The target was a DUF2383 domain-containing protein from Bacteroidota. Its binding site lay on helical segments spanning N56 to D71 and R104 to I111, where nonpolar residues (L60, V64, L68, F108, I111) were accompanied by charged ones (E63, D71, R104, R107).

Target sequence: MSTQKYLNDIHKENTQWLKDLDFAKDEIKTYRNRLGEITQKNTKTEVLAPAEHFQNQFILHCEVIDGLKHDIHAEEHKIVENAKANNVATDHRKVDENSALVNRMQRFDKIWNELKTEYKEYLGTVL

Starting binder sequence: SIAAYMAMLRRMSRDQLSDLFIDLYLFIYEHEGSDDDDDRAAFRLAKPLLAALRMYRRQVAGRRFDDDDDDDDDRRRRRRRRRRR

Here is the predicted structure of the unmutated complex.
């Protein structure tokens, strides 16, 4: 299914999404480093097992981020090529938005917030 | 089975594989711990498929997770290129 939006609004949304995804990757780097410190200083299973879980989840989350970034860039490329082919260069032309991409980004954002909350709760139990 | 999954994955494009990975990850996360029987059945199928997909993408690509952008620096200190054939 597609929803029509102004081209300029899609571009602004895509730009913001790329910034959000890059920030999430930076947060993951910080969280993974902290998990490394925790696992280096602890030997108890009730600490190490959840730490391994979060490391695995953060690795997978980075894979998803990479895939979403690729899809956003591919969408931008399609929009630019379509604008060139139709001999129209206005920011206010309406085009179909990629509803699958919008849906994936919304679900990703929700999941990422949930994972961060679970991680921070875990940190409170081990610190 | 893993063999059946690999046969399916070989017929898919790079973009289809990437989207499949995203959709499987999102689904698995969203439905972990669900009590619904349909979700649990789908969950049992999704986890092995995700594992197979990760293995397949690494074999075919021969590279890391973050290789989907161009990270080939012009400084060329690429460690090991077997380009002497």
């Amino acid at each position: 299914m597609s929803t029509q939006k102004y081209l300029n609004d899609i571009h602004k949304e895509n730009t913001q999404w790329l910034k959000d995804l890059d920030f999430a990757k930076d947060e993951i780097k910080t969280y993974r480093n902290r998990l490394g410190e925790i696992t280096q200083k602890n030997t108890k299973t009730e600490v190490l097992a959840p730490a391994e879980h979060f490391q695995n989840q953060f690795i997978l989350h980075c894979e998803v981020i990479d895939g979403l970034k690729h899809d956003i860039h591919a969408e931008e490329h399609k929009i630019v090529e379509n604008a060139k082919a139709n001999n129209v260069a206005t920011d206010h032309r309406k085009v179909d938005e990629n509803s699958a991409l919008v849906n994936r980004m919304q679900r990703f954002d929700k999941i990422w917030n949930e994972l961060k909350t679970e991680y921070k709760e875990y940190l409170g139990t081990v610190l | 089975s893993i063999a059946a999954y690999m046969a399916m994955l070989r017929r898919m494009s790079r973009d289809q594989l990437s989207d499949l990975f995203i959709d499987l990850y999102l689904f698995i996360y969203e439905h972990e711990g669900s009590d619904d029987d349909d979700d649990r059945a789908a969950f049992r199928l999704a986890k092995p498929l995700l594992a197979a997909l990760r293995m397949y993408r690494r074999q075919v690509a021969g590279r890391r997770f973050d290789d989907d952008d161009d990270d080939d620096d012009d400084r060329r200190r690429r460690r090991r290129r077997r380009r002497r054939r």

The 85-residue minibinder, which served as the initial parent, met this site mainly through helix 2, with a contribution from helix 3. All structures and binding effects described here were computed, and none was tested experimentally.

## Design 1: S18D, F43Y

Predicted binding was much weaker with S18D and F43Y, and no reliable complex emerged. Binder S18 had only grazed target G67, while F43 had no consistent contact. Aspartate may have been unwelcome near acidic target D71, although the mutations were not separated.

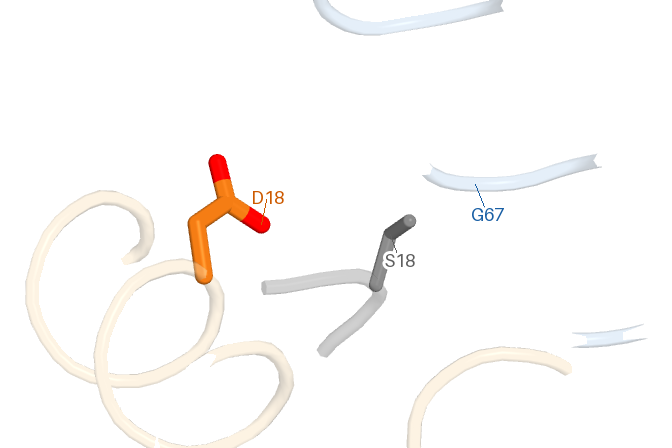
S18D overlaid on the parent's pose near target G67, with the old side chain gray, the new one orange and target residues blue. In every panel, a dashed line is a polar contact in that particular model; the text goes by what most predictions agree on, which may be fewer bonds.

## Design 2: S18F, I22H, D68R

The combination of S18F, I22H and D68R was strongly disfavored by the calculation, leaving the binding mode uncertain. Binder I22 had rested against target V64, G67, L68 and R104. Polar histidine there, or a bulky ring at 18, could have disrupted this close fit. Binder D68 was a loop residue without stable target contacts.

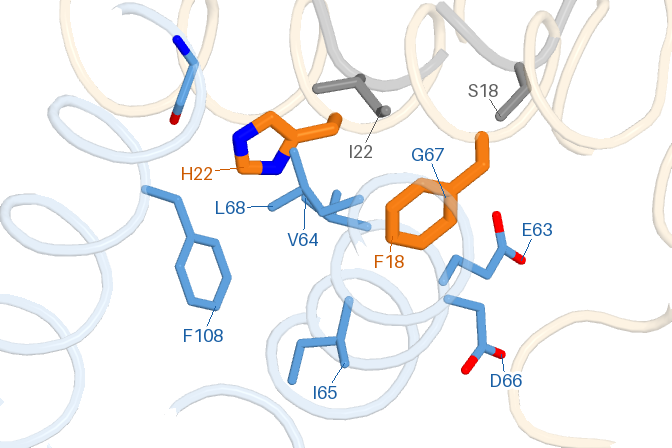
I22H and S18F overlaid on the parent's pose, with target V64, G67, L68 and R104.

## Design 3: E30Q, F65Y

E30Q with F65Y was predicted to be highly deleterious, and the binder could not be placed reliably. Glutamine removed the charge behind the salt bridge from binder E30 to target R107. This seemed the likelier cause, since binder loop residue F65 had not steadily engaged the target.

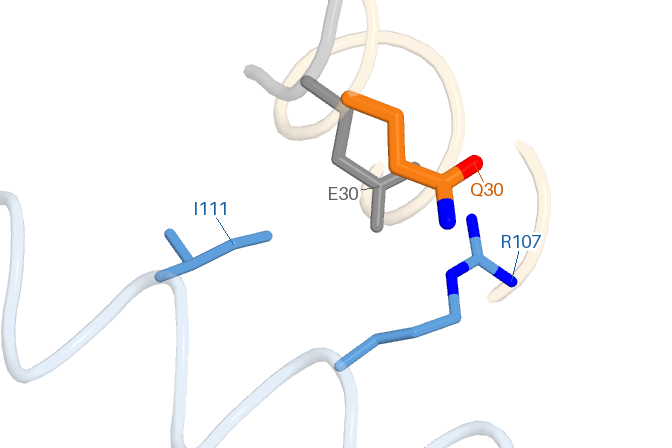
E30Q overlaid on the parent's pose beside target R107 and I111.

## Design 4: E30D, F65H, D66R

The modelled interaction became far weaker with E30D, F65H and D66R, and no dependable pose was found. Aspartate kept the charge at 30 but shortened its reach toward target R107. Length may therefore have mattered too, although the two loop mutations could have acted indirectly.

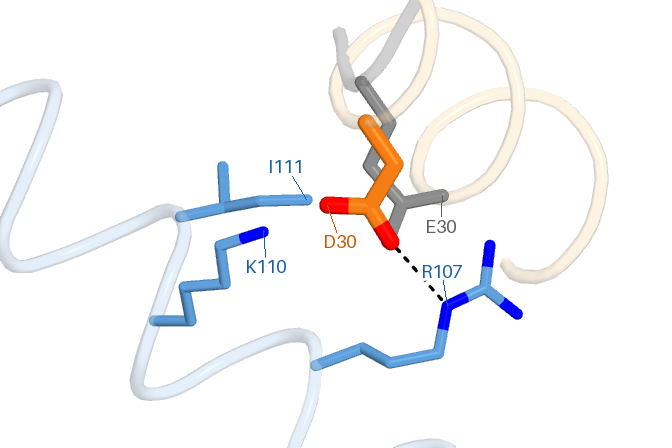
E30D with target R107, K110 and I111.

## Design 5: F21L, D23Y

F21L and D23Y greatly weakened predicted binding, leaving no well-defined complex. Binder F21 had covered target L60, E63 and V64, and D23 had formed a salt bridge with target R104. The pair thus reduced a nonpolar side chain and removed a complementary charge.

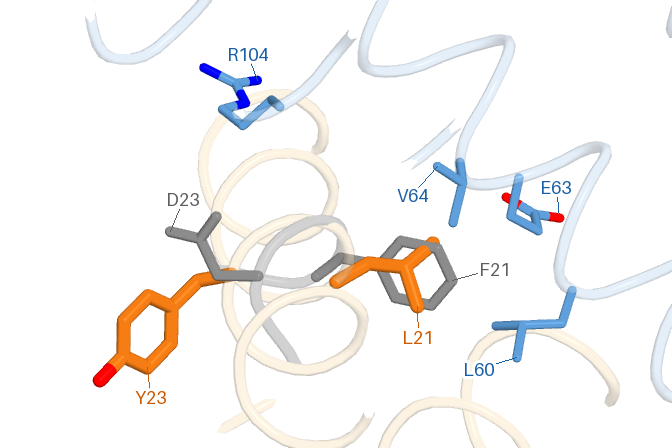
F21L and D23Y with target L60, E63, V64 and R104.

## Design 6: F21L, Y25F

Together, F21L and Y25F were predicted to be neutral, and the parent was retained. Binder L21 lost contact with target L60. F25 gave up tyrosine's hydrogen bond to target H61 but added F108 and I111 to its contacts with L60, H61 and V64. Elsewhere, binder S18 gained hydrogen bonds while I22 and L26 lost some packing, so gains and losses may have cancelled. The tolerance of F21L here cast suspicion on D23Y in design 5.

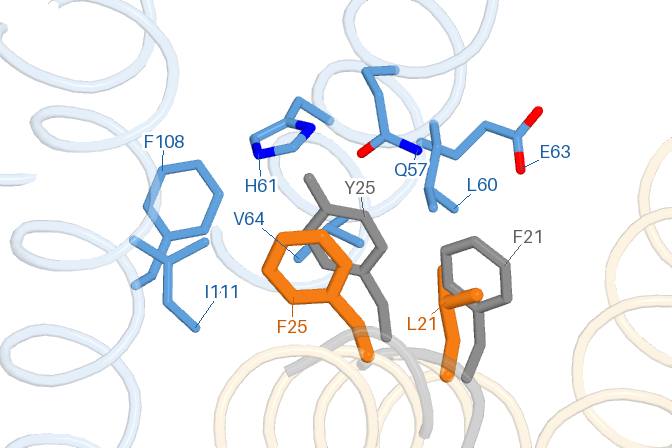
Y25F and F21L with target L60, H61, E63, V64, F108 and I111.

## Design 7: Y29W, E30Y, R57Y

The calculation heavily disfavored Y29W, E30Y and R57Y, returning no credible pose. Binder Y29 had touched target I111 and hydrogen-bonded to the L115 backbone, whereas R57 had no persistent partner. Tryptophan may have been too bulky, and the salt bridge to target R107 was again forfeited.

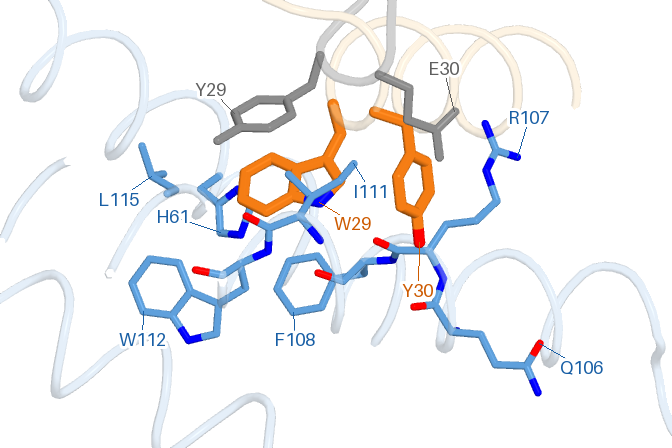
Y29W and E30Y overlaid on the parent's pose, with target R107, I111 and L115.

## Design 8: D19E, Y25V, R58H

Predicted binding was essentially unchanged by D19E, Y25V and R58H, which were not carried forward. Binder E19 preserved both the salt bridge to target R104 and the like-charge proximity to D71. V25 still contacted target L60 and V64 but no longer H61, suggesting that the tyrosine hydrogen bond was dispensable. Position 58 remained uninvolved, and binder R54 lost its salt bridge to target E63.

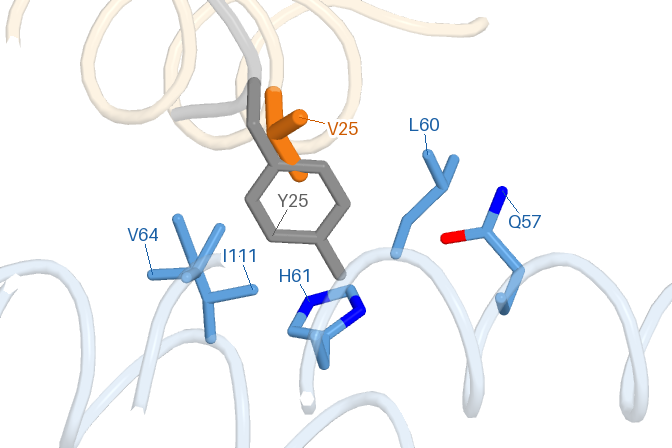
Y25V with target Q57, L60, H61, V64 and I111.

## Design 9: I22K, D68E

I22K with D68E was predicted to be severely deleterious, and the complex was unresolved. Lysine introduced a positive charge where isoleucine had met target V64, L68 and the likewise positive R104. That mismatch was a more plausible cause than the conservative loop mutation.

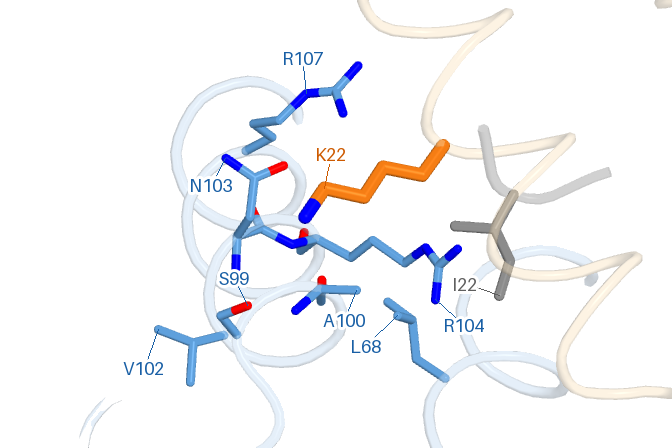
I22K overlaid on the parent's pose, with target L68, R104 and R107.

## Design 10: D15I, I22L, Y29M

With D15I, I22L and Y29M, the modelled interaction weakened sharply and no trustworthy pose remained. The side-chain hydrogen bonds from binder D15 to target H70 and from Y29 to the target L115 backbone were no longer possible. Leucine kept position 22 nonpolar but altered its branching. The effects could not be assigned individually.

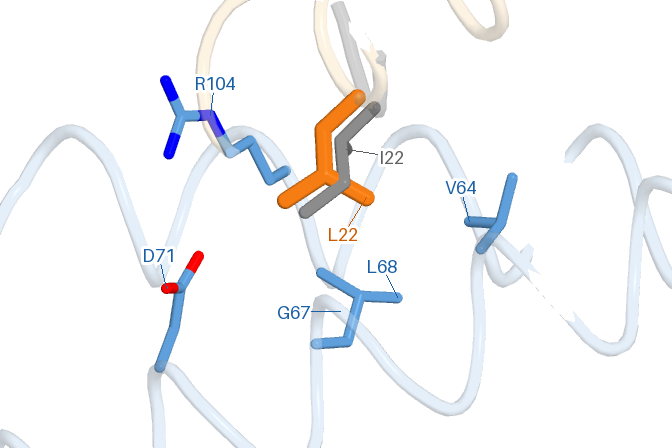
I22L with target V64, G67, L68, D71 and R104.

## Design 11: E30V, D66T

Predicted binding fell steeply with E30V and D66T, and the binder's placement became uncertain. Valine could not pair with target R107 and is a poor helix former, while binder D66 had no regular target contact. The result again suggested a need for glutamate at 30.

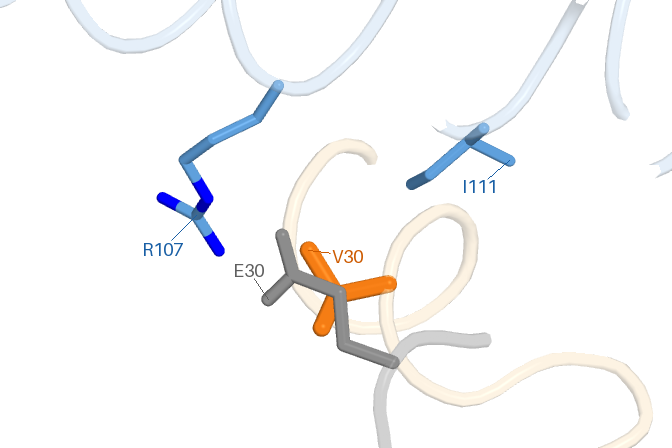
E30V overlaid on the parent's pose near target R107 and I111.

## Design 12: Y25D, L26Y, E30Y

Y25D, L26Y and E30Y were strongly disfavored in the calculation, which yielded no convincing complex. Aspartate brought charge to a position facing target L60 and V64. Tyrosine enlarged position 26, where leucine had fitted among target R104, R107, F108 and I111, and the E30 charge was also removed. Any of these could have contributed.

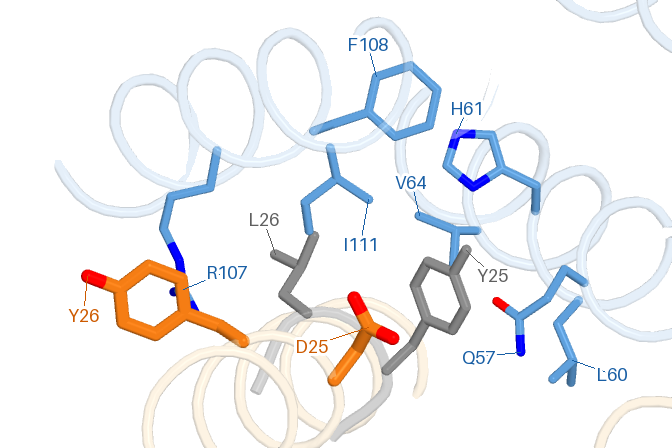
Y25D and L26Y overlaid on the parent's pose, with target L60, V64, R107, F108 and I111.

## Design 13: L26I, Y29M

L26I with Y29M was predicted to be beneficial, and this design became the parent. Binder I26 retained target R104, R107 and I111 but lost F108, which binder Y25 reached as the pose shifted. M29 stayed against target I111 without the hydrogen bond to L115. The new side chains may jointly have let helix 2 settle more favorably. In hindsight, D15I or I22L appeared the likelier liability in design 10.

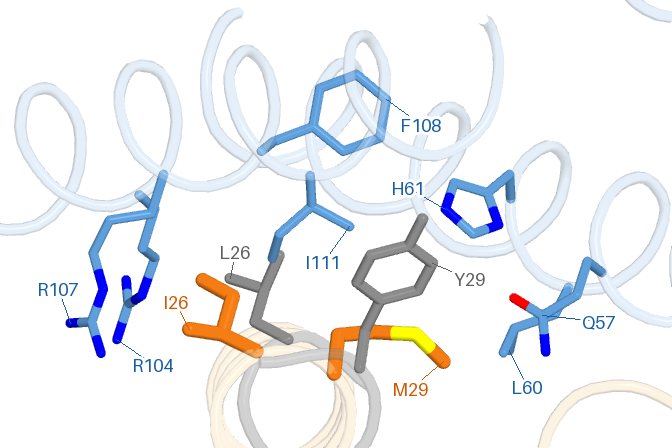
L26I and Y29M with target R104, R107, F108 and I111.

## Design 14: R57M, R58E

R57M and R58E made the modelled interaction much weaker, with no reliable pose, and were discarded. Both helix 3 arginines had only brushed target E63 in the parent, so direct contacts explained little. Replacing positive charge with negative near that glutamate may have caused repulsion.

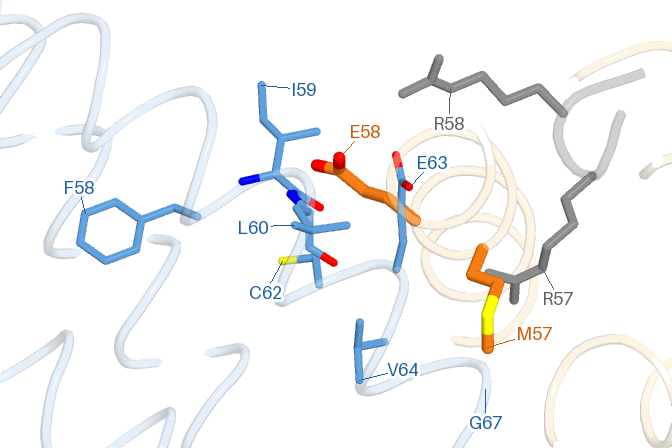
R58E and R57M overlaid on the parent's pose, with target L60, E63 and V64.

## Design 15: S18N, Y25F, R84W

Predicted binding was stronger with S18N, Y25F and R84W, and all three were carried into the new parent. Binder N18 kept serine's hydrogen bond to target D71, added one to the G67 backbone and lay against G67 and H70. F25 preserved the surrounding packing without the hydrogen bond to target H61. Position 84 in helix 4 made no stable contact before or after. The added contacts pointed to N18, although it was not tested alone.

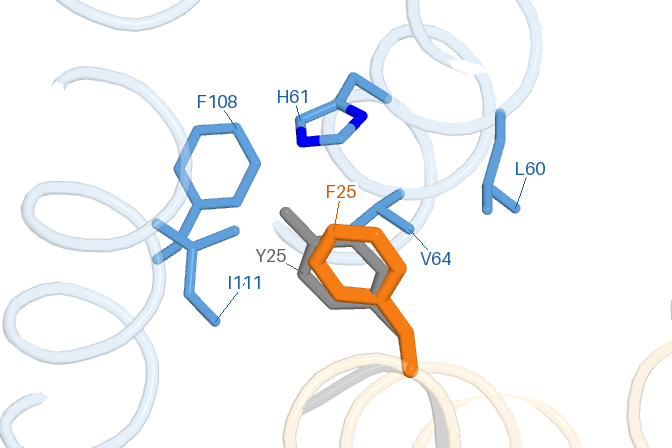
Y25F with target L60, H61, V64, F108 and I111.

## Design 16: N18Q, I26S

N18Q with I26S was predicted to be deleterious, and the parent was kept. The longer Q18 still hydrogen-bonded to target D71 but left G67 and H70 for R104. Binder S26 exchanged packing against target R104, R107 and I111 for a hydrogen bond to R107. The pose shifted, and binder D15 lost its hydrogen bond to target H70. New contacts, including a salt bridge from binder D23 to target R107, apparently did not compensate.

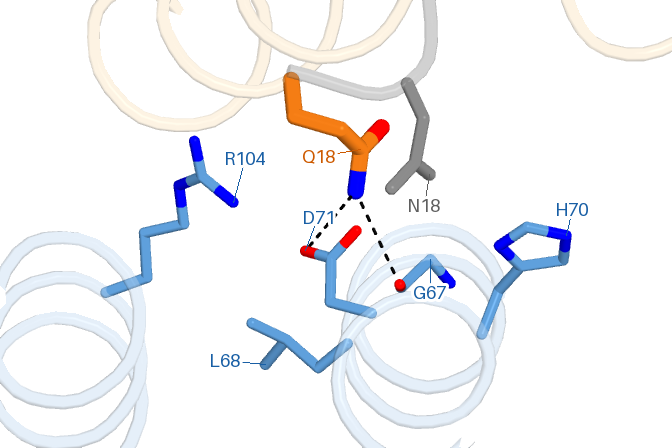
N18Q with target G67, L68, H70, D71 and R104.

## Final design and target preferences

Design 15 was the best overall, combining S18N, Y25F, L26I, Y29M and R84W. Its interface was modelled with confidence, and its predicted binding was far stronger than that of the starting binder.

Final binder sequence: SIAAYMAMLRRMSRDQLNDLFIDLFIFIMEHEGSDDDDDRAAFRLAKPLLAALRMYRRQVAGRRFDDDDDDDDDRRRRRRRRRWR

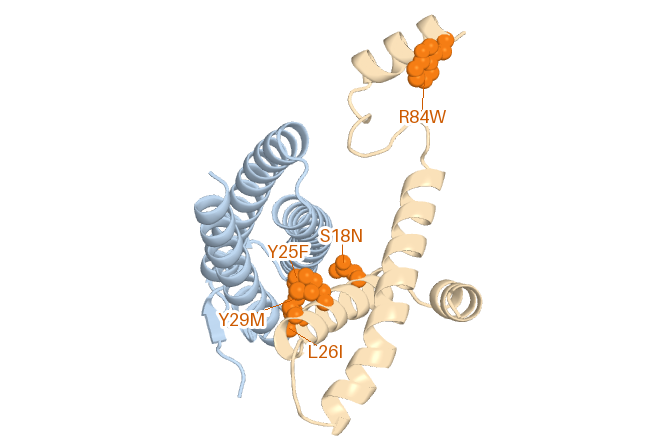
The final complex, with the target pale blue, the binder pale orange and side chains that differ from the start as orange spheres.

The predictions favored a nonpolar face on binder helix 2, with F21 and F25 over target L60 and V64, I22 against G67 and L68, and I26 and M29 toward I111. Positions 21 and 25 tolerated smaller nonpolar residues, whereas every design replacing I22 fared poorly in the calculation.

Around this face, the models favored complementary polar groups. Binder D15 and N18 hydrogen-bonded to the target's G67, H70 and D71 region, acidic residues at 19 and 23 paired with target R104, and E30 paired with R107. From helix 3, L50 and R54 contacted target L60, while R54 and R58 formed salt bridges with E63.

Because mutations always came in combination, individual preferences remained inferences. The predictions argued against replacing I22, D23 or E30, placing charged or small polar residues in the nonpolar face, introducing an acidic or bulky residue at 18, and making helix 3 more negative near target E63.